# Designing a minibinder for PTS sugar transporter subunit IIA

The target is PTS sugar transporter subunit IIA from Anaerofustis.

Target sequence: MDKDINNILSLETIDVRDLQIENKDNLFKTMAGMFYDAGCIKNEIAFIEALYKREKSGSTYMGNGLAVPHGKSDTVVKPSIAFIRFKPFIYDKEDNEEAEIALMLAIPSSTEQKEYIGMLANITRLFLDEEFLVKLKTEKDKNIILNEFKDRYKNI

Starting binder: MNRKDKYILKTLLHALRFAMRIIDEFGDDRDDLADFRDSVVKEASKVRPEADDYVDNIIYVFDKFANGDYEESDDEIRRLLKKIDK

Here is the predicted structure of the unmutated complex.
Amino acid sequence: MDKDINNILSLETIDVRDLQIENKDNLFKTMAGMFYDAGCIKNEIAFIEALYKREKSGSTYMGNGLAVPHGKSDTVVKPSIAFIRFKPFIYDKEDNEEAEIALMLAIPSSTEQKEYIGMLANITRLFLDEEFLVKLKTEKDKNIILNEFKDRYKNI
Amino acid sequence: MNRKDKYILKTLLHALRFAMRIIDEFGDDRDDLADFRDSVVKEASKVRPEADDYVDNIIYVFDKFANGDYEESDDEIRRLLKKIDK
Repeated sequence: MDKDINNILSLETIDVRDLQIENKDNLFKTMAGMFYDAGCIKNEIAFIEALYKREKSGSTYMGNGLAVPHGKSDTVVKPSIAFIRFKPFIYDKEDNEEAEIALMLAIPSSTEQKEYIGMLANITRLFLDEEFLVKLKTEKDKNIILNEFKDRYKNI
Repeated sequence: MNRKDKYILKTLLHALRFAMRIIDEFGDDRDDLADFRDSVVKEASKVRPEADDYVDNIIYVFDKFANGDYEESDDEIRRLLKKIDK
């Protein structure tokens, strides 16, 4: 069950320094590196390939400056999420939409479709609270960000 | 429609779009969306009465997707998102 966010998000996969990422390629490399350094994936190149495979089927922009890139791959050790904040850039070129935060999902290949949809449902419920989104865009302490995820995830 | 209602509906429409793409890419059982659809409809129904057309449109999108019309479903979501911004 994916109700315990402590198993999928840690301080090692949160970065709130407002990095200058510039484009989707650099975003994917940065966040795959975070997953790799945290032991969430075993192969950065394989995971980035899974991210682009998903991107081919349509935008991962979730509106309001939030991108939710995700990939399902054999290289993923366990379901994991990473959060990064960055200076805005055009993330969704088709609809000309900027992103300034990303929540990346790493999904093991063994994950059943229903479980994957359930993770998306939980993420959606988190972001129905606009105040949470505003906090993610402005908070400078990643410990506070982690605690906000934990507290809100319990209540969805 | 006020800004908070627009925010909620846009978030729900994007989430539905993501779920449809997951099923289209990996699944052959479109009924796996049923619980998610019910959640989306429930949250959309809490938005003020002038958003009732969006609830009907969300149900329509899901019905088209369930019948294998992914592209039509996605096109409709795009239209609804643009309509909200007006």

None of these binders has been made or tested, so every structure and binding effect is a prediction.

## D32N/F36K

Is D32N/F36K predicted to enhance affinity, reduce it or leave it alone? Reduce it, so the starting design remains the current lead. In the binder's second helix, F36 rests against target I117, L120 and A121, whereas lysine only grazes I117. N32 also drops the hydrogen bond to target Q113. A charge probably suits that nonpolar patch poorly, though either change could contribute.

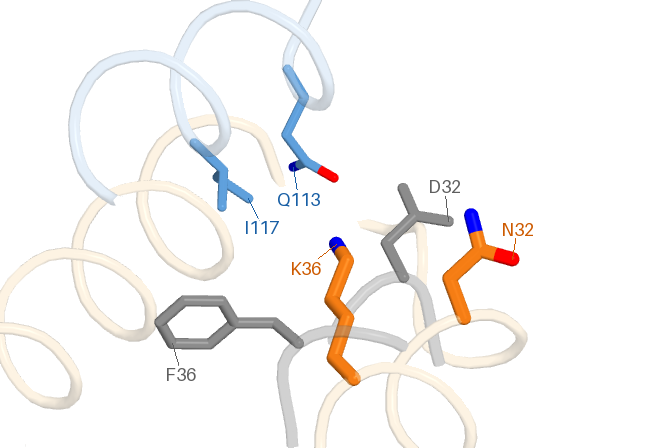
F36K/D32N near target Q113 and I117, with the old binder laid onto the new pose, old side chains gray, new ones orange and target residues blue. Each close-up shows one of several predicted models, with close polar atoms joined by dashes; the description keeps to bonds found in a majority of the models.

## Y7H/I8V/A19I/R78M

Does Y7H/I8V/A19I/R78M improve the fit to the target? No, predicted binding is about unchanged, and the current lead stays. In the first helix, H7 keeps tyrosine's hydrogen bond to the backbone of target F127 and adds one to N64, while V8 remains marginal. I19 reaches target I117 and L120, but M78 gives up a salt bridge to target E94. Gains and losses may cancel.

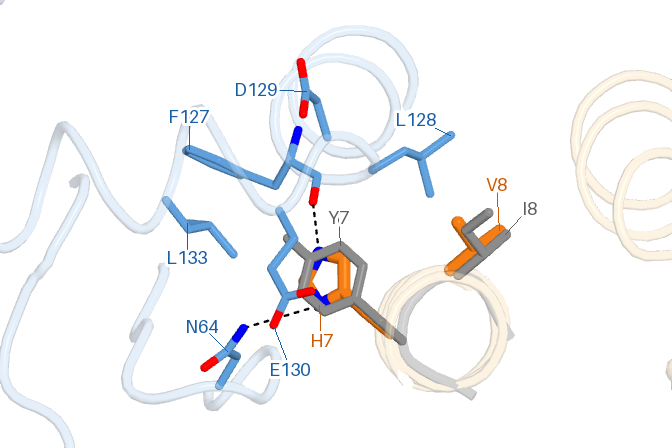
Y7H/I8V beside target N64, F127, L128, E130 and L133.

## G27S/D35N

Does binding go down after G27S/D35N? No, it is predicted to stay about level, and neither change is kept. The binder's loop loses the backbone hydrogen bond from G27 to target Q113, and N35 loses a faint contact with target K114. Binder F26 now leans on Q113, which may compensate.

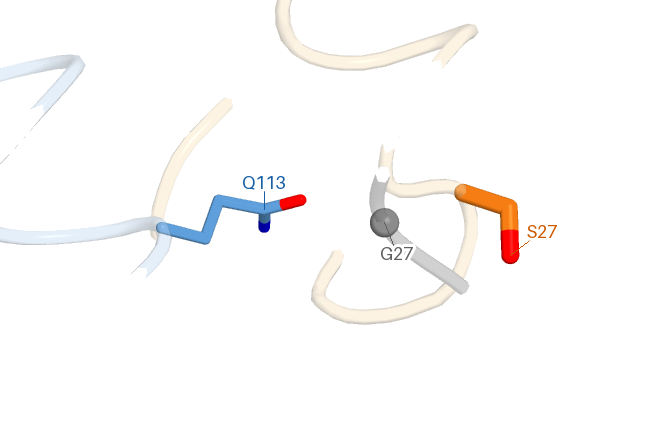
G27S beside target Q113.

## Y7M/L33V

Is the binder weaker or stronger with Y7M/L33V? Stronger, by prediction, and this becomes the current lead. M7 gives up tyrosine's contacts with target F127 but still lies against N64, L128, E130 and L133, and its backbone hydrogen-bonds to N64. V33 loses only a slight touch on target I117. Flexible methionine may settle into this partly nonpolar site more easily than a ring, but the step does not separate the changes.

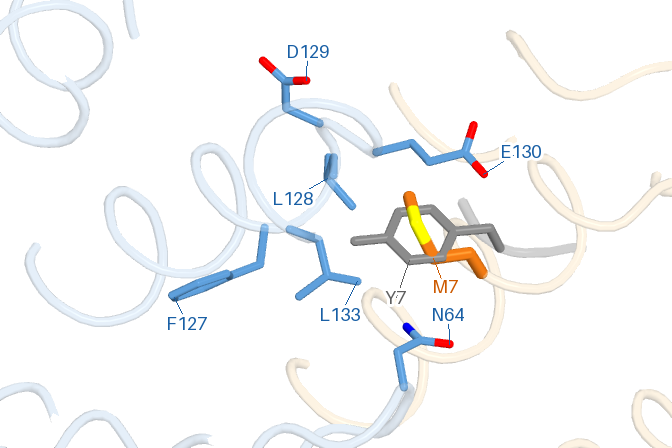
Y7M among target N64, F127, L128, E130 and L133.

## M7S/I23V/E25G/F26A

Would M7S/I23V/E25G/F26A be positive, negative or null for affinity? Negative, the prediction says, so it is set aside. S7 hydrogen-bonds to target N64 but no longer reaches L128, E130 or L133. A26 gives up the ring's contacts with target K72, E112 and Y116, and V23 draws back from Q113 and I117. Position 25 has no lasting contact either way. Smaller side chains probably leave too much surface uncovered.

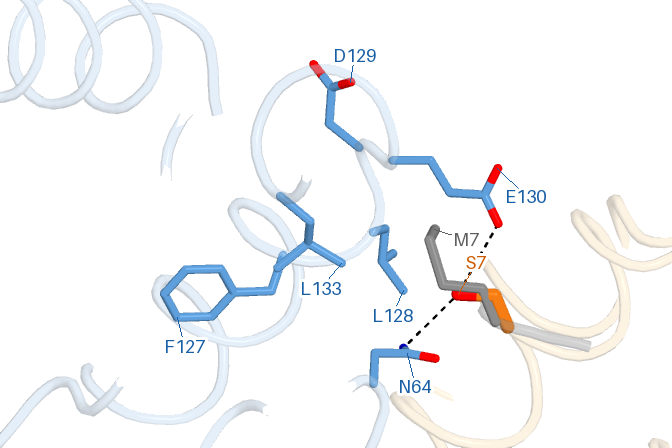
M7S near target N64, L128, E130 and L133.

## H14L/F26S

What is the expected outcome of H14L/F26S? Greatly diminished binding, so the current lead holds. Leucine at binder position 14 still touches target M62 but cannot replace histidine's hydrogen bond to the Y61 backbone. In the loop, S26 retains Q113 but loses target K72, E112 and Y116. Both losses plausibly matter.

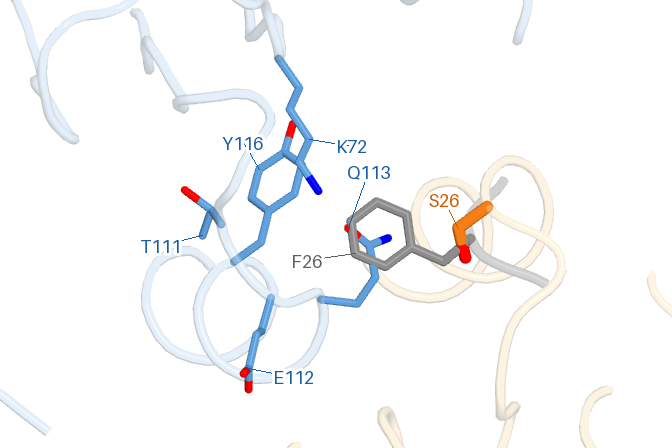
F26S near target K72, E112, Q113 and Y116.

## K4L/T11D

How should K4L/T11D be classed for affinity? As strongly reducing in the model, and it is dropped. Binder T11 sits against target F127 and L128. Aspartate still hydrogen-bonds to target N64, but leaves that nonpolar pair and lies near the like charge of E130. The pose shifts, and binder R3 loses its salt bridge to E130. Since L4 sheds only a faint contact, the new charge is the likelier cause.

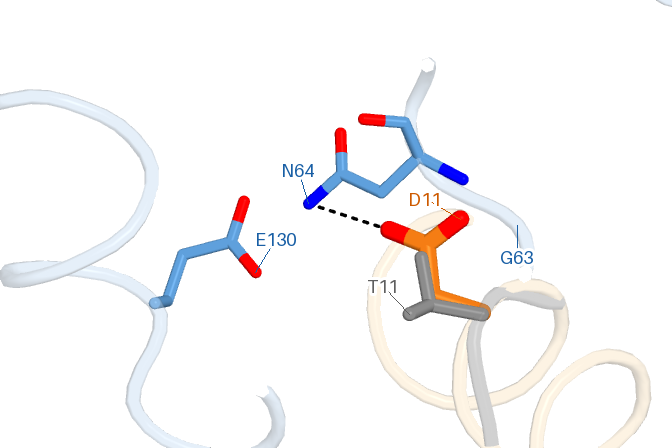
T11D near target G63, N64 and E130, with the old binder laid onto the new pose.

## I8M/K10F/F18M/R78L

Does I8M/K10F/F18M/R78L make the surfaces more complementary? No, predicted binding worsens sharply, and none of it is kept. M8 gains target L128 and F10 gains G63, while M18 keeps most of phenylalanine's partners but loses Y61. L78 abandons the salt bridges to target E94 and D95, and binder M7 slips off L128 and L133. The new nonpolar contacts apparently fail to cover these losses.

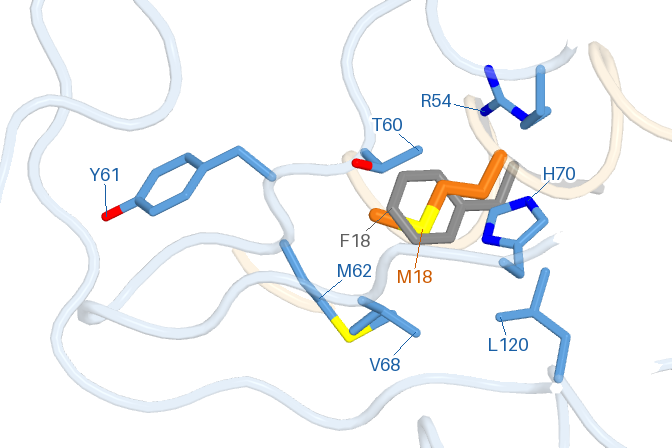
F18M among target T60, Y61, M62, V68, H70 and L120.

## R3K

Does binding fall with R3K? No, the model keeps it roughly level, and R3 stays. Arginine near the binder's N-terminus forms a salt bridge with target E130, which the shorter lysine does not maintain. This single change suggests that the bridge adds little.

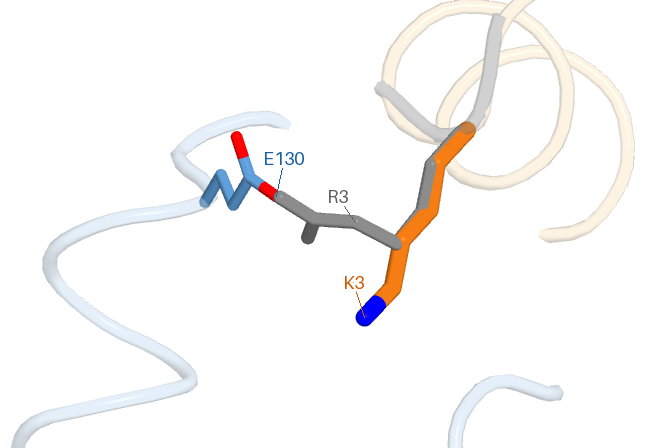
R3K near target E130.

## R21Q/F36Y

Weaker or stronger with R21Q/F36Y? Weaker in the prediction, so the current lead stands. Q21 stays against target R54 and S57 but loses arginine's hydrogen bonds to S57. Y36 gains a hydrogen bond to target T124 while losing L120. A hydroxyl may be a poor trade for nonpolar contact here, although the paired changes leave that open.

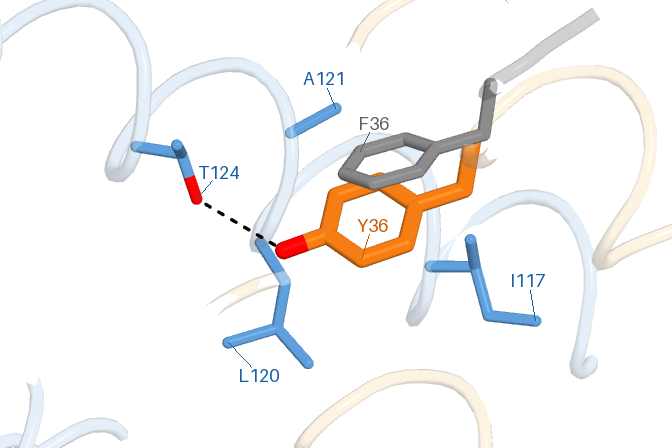
F36Y beside target I117, L120, A121 and T124.

## H14W/R21Y/D29T/D32N

How does H14W/R21Y/D29T/D32N rate for affinity? Most likely strongly negative by the model, and it is not carried forward. W14 covers target Y61, M62 and G63 but lacks the hydrogen bond to the Y61 backbone. Y21 loses the hydrogen bonds to target S57, T29 the backbone bond to Q113, and N32 a salt bridge to K114. Added bulk seems not to make up for these polar links.

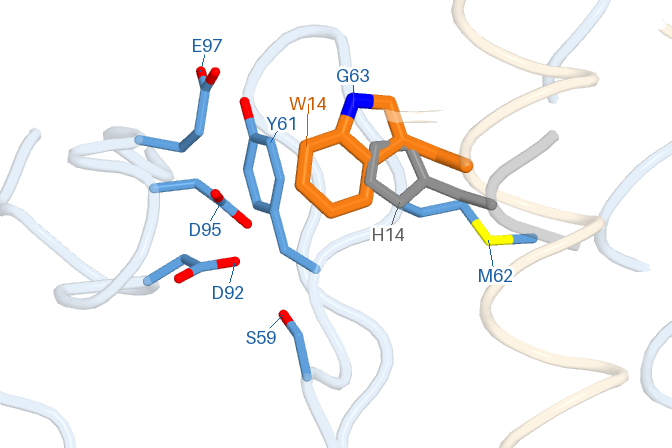
H14W beside target Y61, M62 and G63.

## D28N

What should we expect from D28N? Probably unchanged binding, by prediction, so D28 stays. This binder loop residue rests against target Q113, and asparagine touches it more lightly. With no salt bridge to lose, the charge appears to matter little.

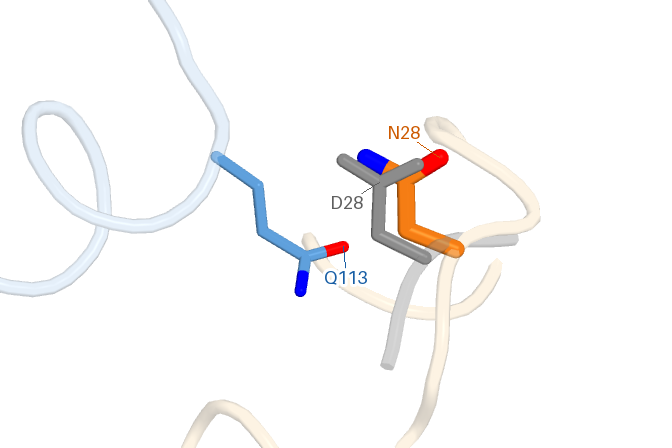
D28N beside target Q113.

## T11V/F18I/I22N/D85N

Does T11V/F18I/I22N/D85N enhance affinity, reduce it or neither? It greatly enhances predicted affinity and becomes the current lead. V11 trades a hydrogen bond to target N64 for contact with M62, keeping F127 and L128. I18 holds only T60 and L120 of phenylalanine's partners. N22 leaves target I117 and hydrogen-bonds to R54, H70 and Y116.

Near the binder's C-terminus, N85 removes a like charge close to target E97, and binder R17 gains salt bridges to E94 and D95. The smaller I18 may make room for the polar network of N22, but no single change can take the credit.

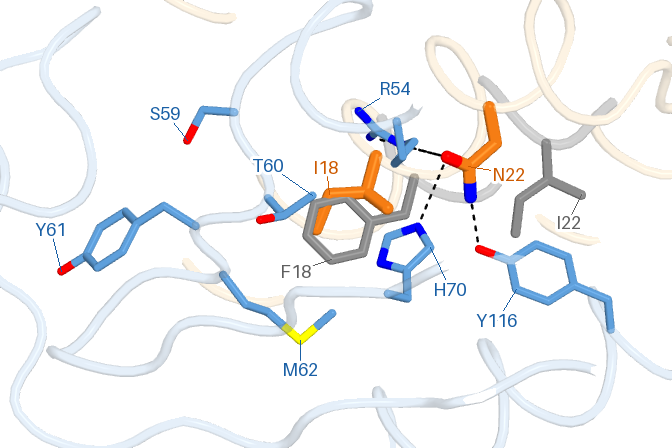
F18I/I22N among target R54, T60, H70 and Y116.

## E43N

Does E43N improve the match at the interface? No, computed binding worsens, and E43 is retained. Both side chains lie against target L128 from the binder's second helix, so the contacts do not explain the loss. Asparagine's weaker preference for helices is one possibility.

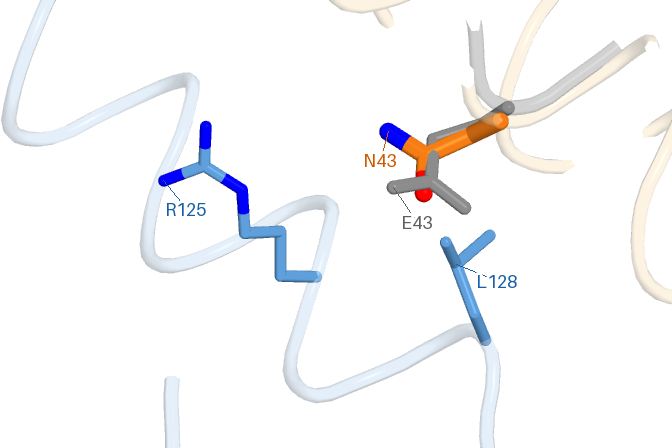
E43N near target R125 and L128.

## A19L

Does A19L bring binding down? Yes, it is predicted to fall, so alanine stays. Binder A19 just brushes target L120, while leucine reaches I117. No sizeable contact is lost, leaving the cause unclear. The larger side chain may fit awkwardly in the current lead.

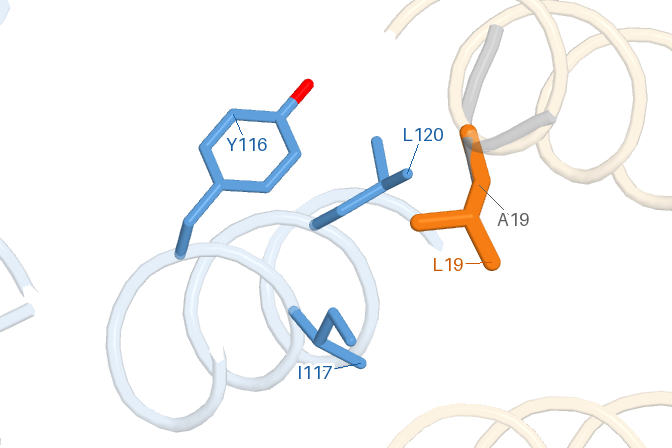
A19L near target Y116, I117 and L120.

## A19Q

Is the binder stronger or weaker with A19Q? Predicted to be weaker, and the change is dropped. Glutamine contacts target I117 and L120 and hydrogen-bonds to the I117 backbone, but binder I18 loses L120 and V11 loses M62. As with leucine, extra bulk may disturb the neighbors. Isoleucine appeared in a neutral step, though with other changes and different surroundings.

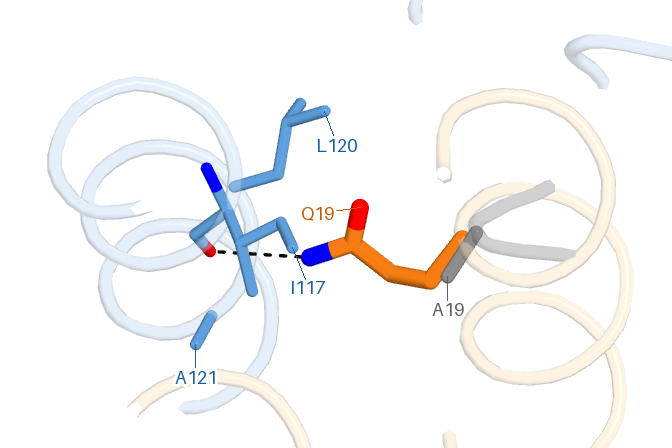
A19Q beside target I117, L120 and A121.

## R21Q

Is R21Q positive, negative or null for affinity? Most likely positive, according to the model, and it becomes the current lead. Q21 keeps target S57 and G58 and trades a salt bridge to E94 for a hydrogen bond to R54. A neutral amide may suit that positive neighbor better than arginine does. The earlier loss with R21Q involved both F36Y and a different lead, so the benefit may depend on context.

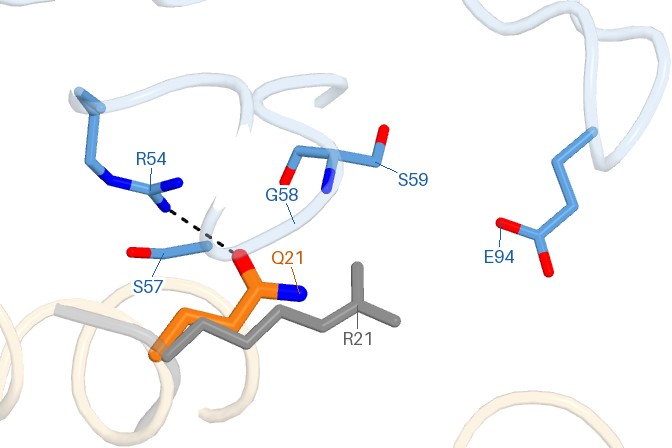
R21Q among target R54, S57, G58 and E94.

## I18M/D24E/E25R/F26K

What outcome is expected for I18M/D24E/E25R/F26K? Probably diminished binding, so the current lead stays. M18 adds target M62, V68 and H70, and the E24 backbone hydrogen-bonds to Q113. However, R25 loses the salt bridge to target K53, and K26 leaves H70, K72, I107 and Y116. Binder N22 also loses its bond to Y116. Positive charges probably sit badly near the target's lysines.

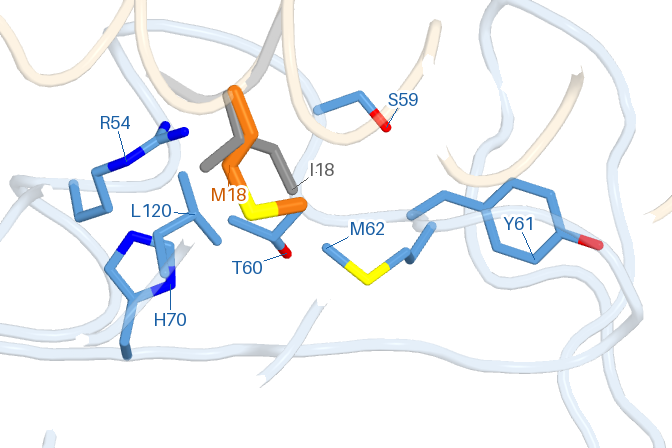
I18M among target T60, M62, H70 and L120.

## The resulting design

The best design overall carries Y7M/T11V/F18I/R21Q/I22N/L33V/D85N. It is predicted to bind far better than the start, with a confidently modelled interface.

Final binder: MNRKDKMILKVLLHALRIAMQNIDEFGDDRDDVADFRDSVVKEASKVRPEADDYVDNIIYVFDKFANGDYEESDDEIRRLLKKINK

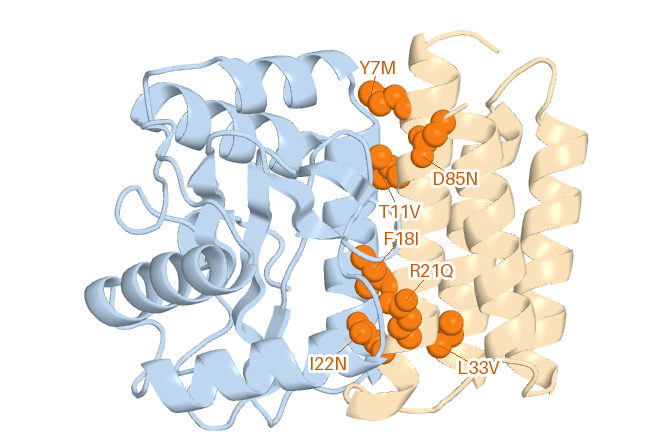
The whole final complex, with the target pale blue, the binder pale orange and side chains that differ from the start as orange spheres.

## What does this target want from a binder?

The predictions favor nonpolar side chains at binder positions 7 and 11, with L12 alongside, around target F127, L128 and L133. They favor a compact I18 against target T60 and L120, F36 over I117, L120 and A121, and F26 against H70, K72, I107 and Y116.

The favored polar groups have specific partners. Binder H14 bonds to the target's Y61 backbone, Q21 to R54, and N22 to R54, H70 and Y116. Binder E25 pairs with target K53, while R17 and R78 meet the acidic loop at E94 and D95.

The predictions argue against a negative charge at binder position 11, replacing H14, F26 or F36, enlarging A19 in the later designs, and asparagine at 43. Only the last two are tested alone, so the others are less certain. Throughout, more contact does not by itself mean better predicted binding.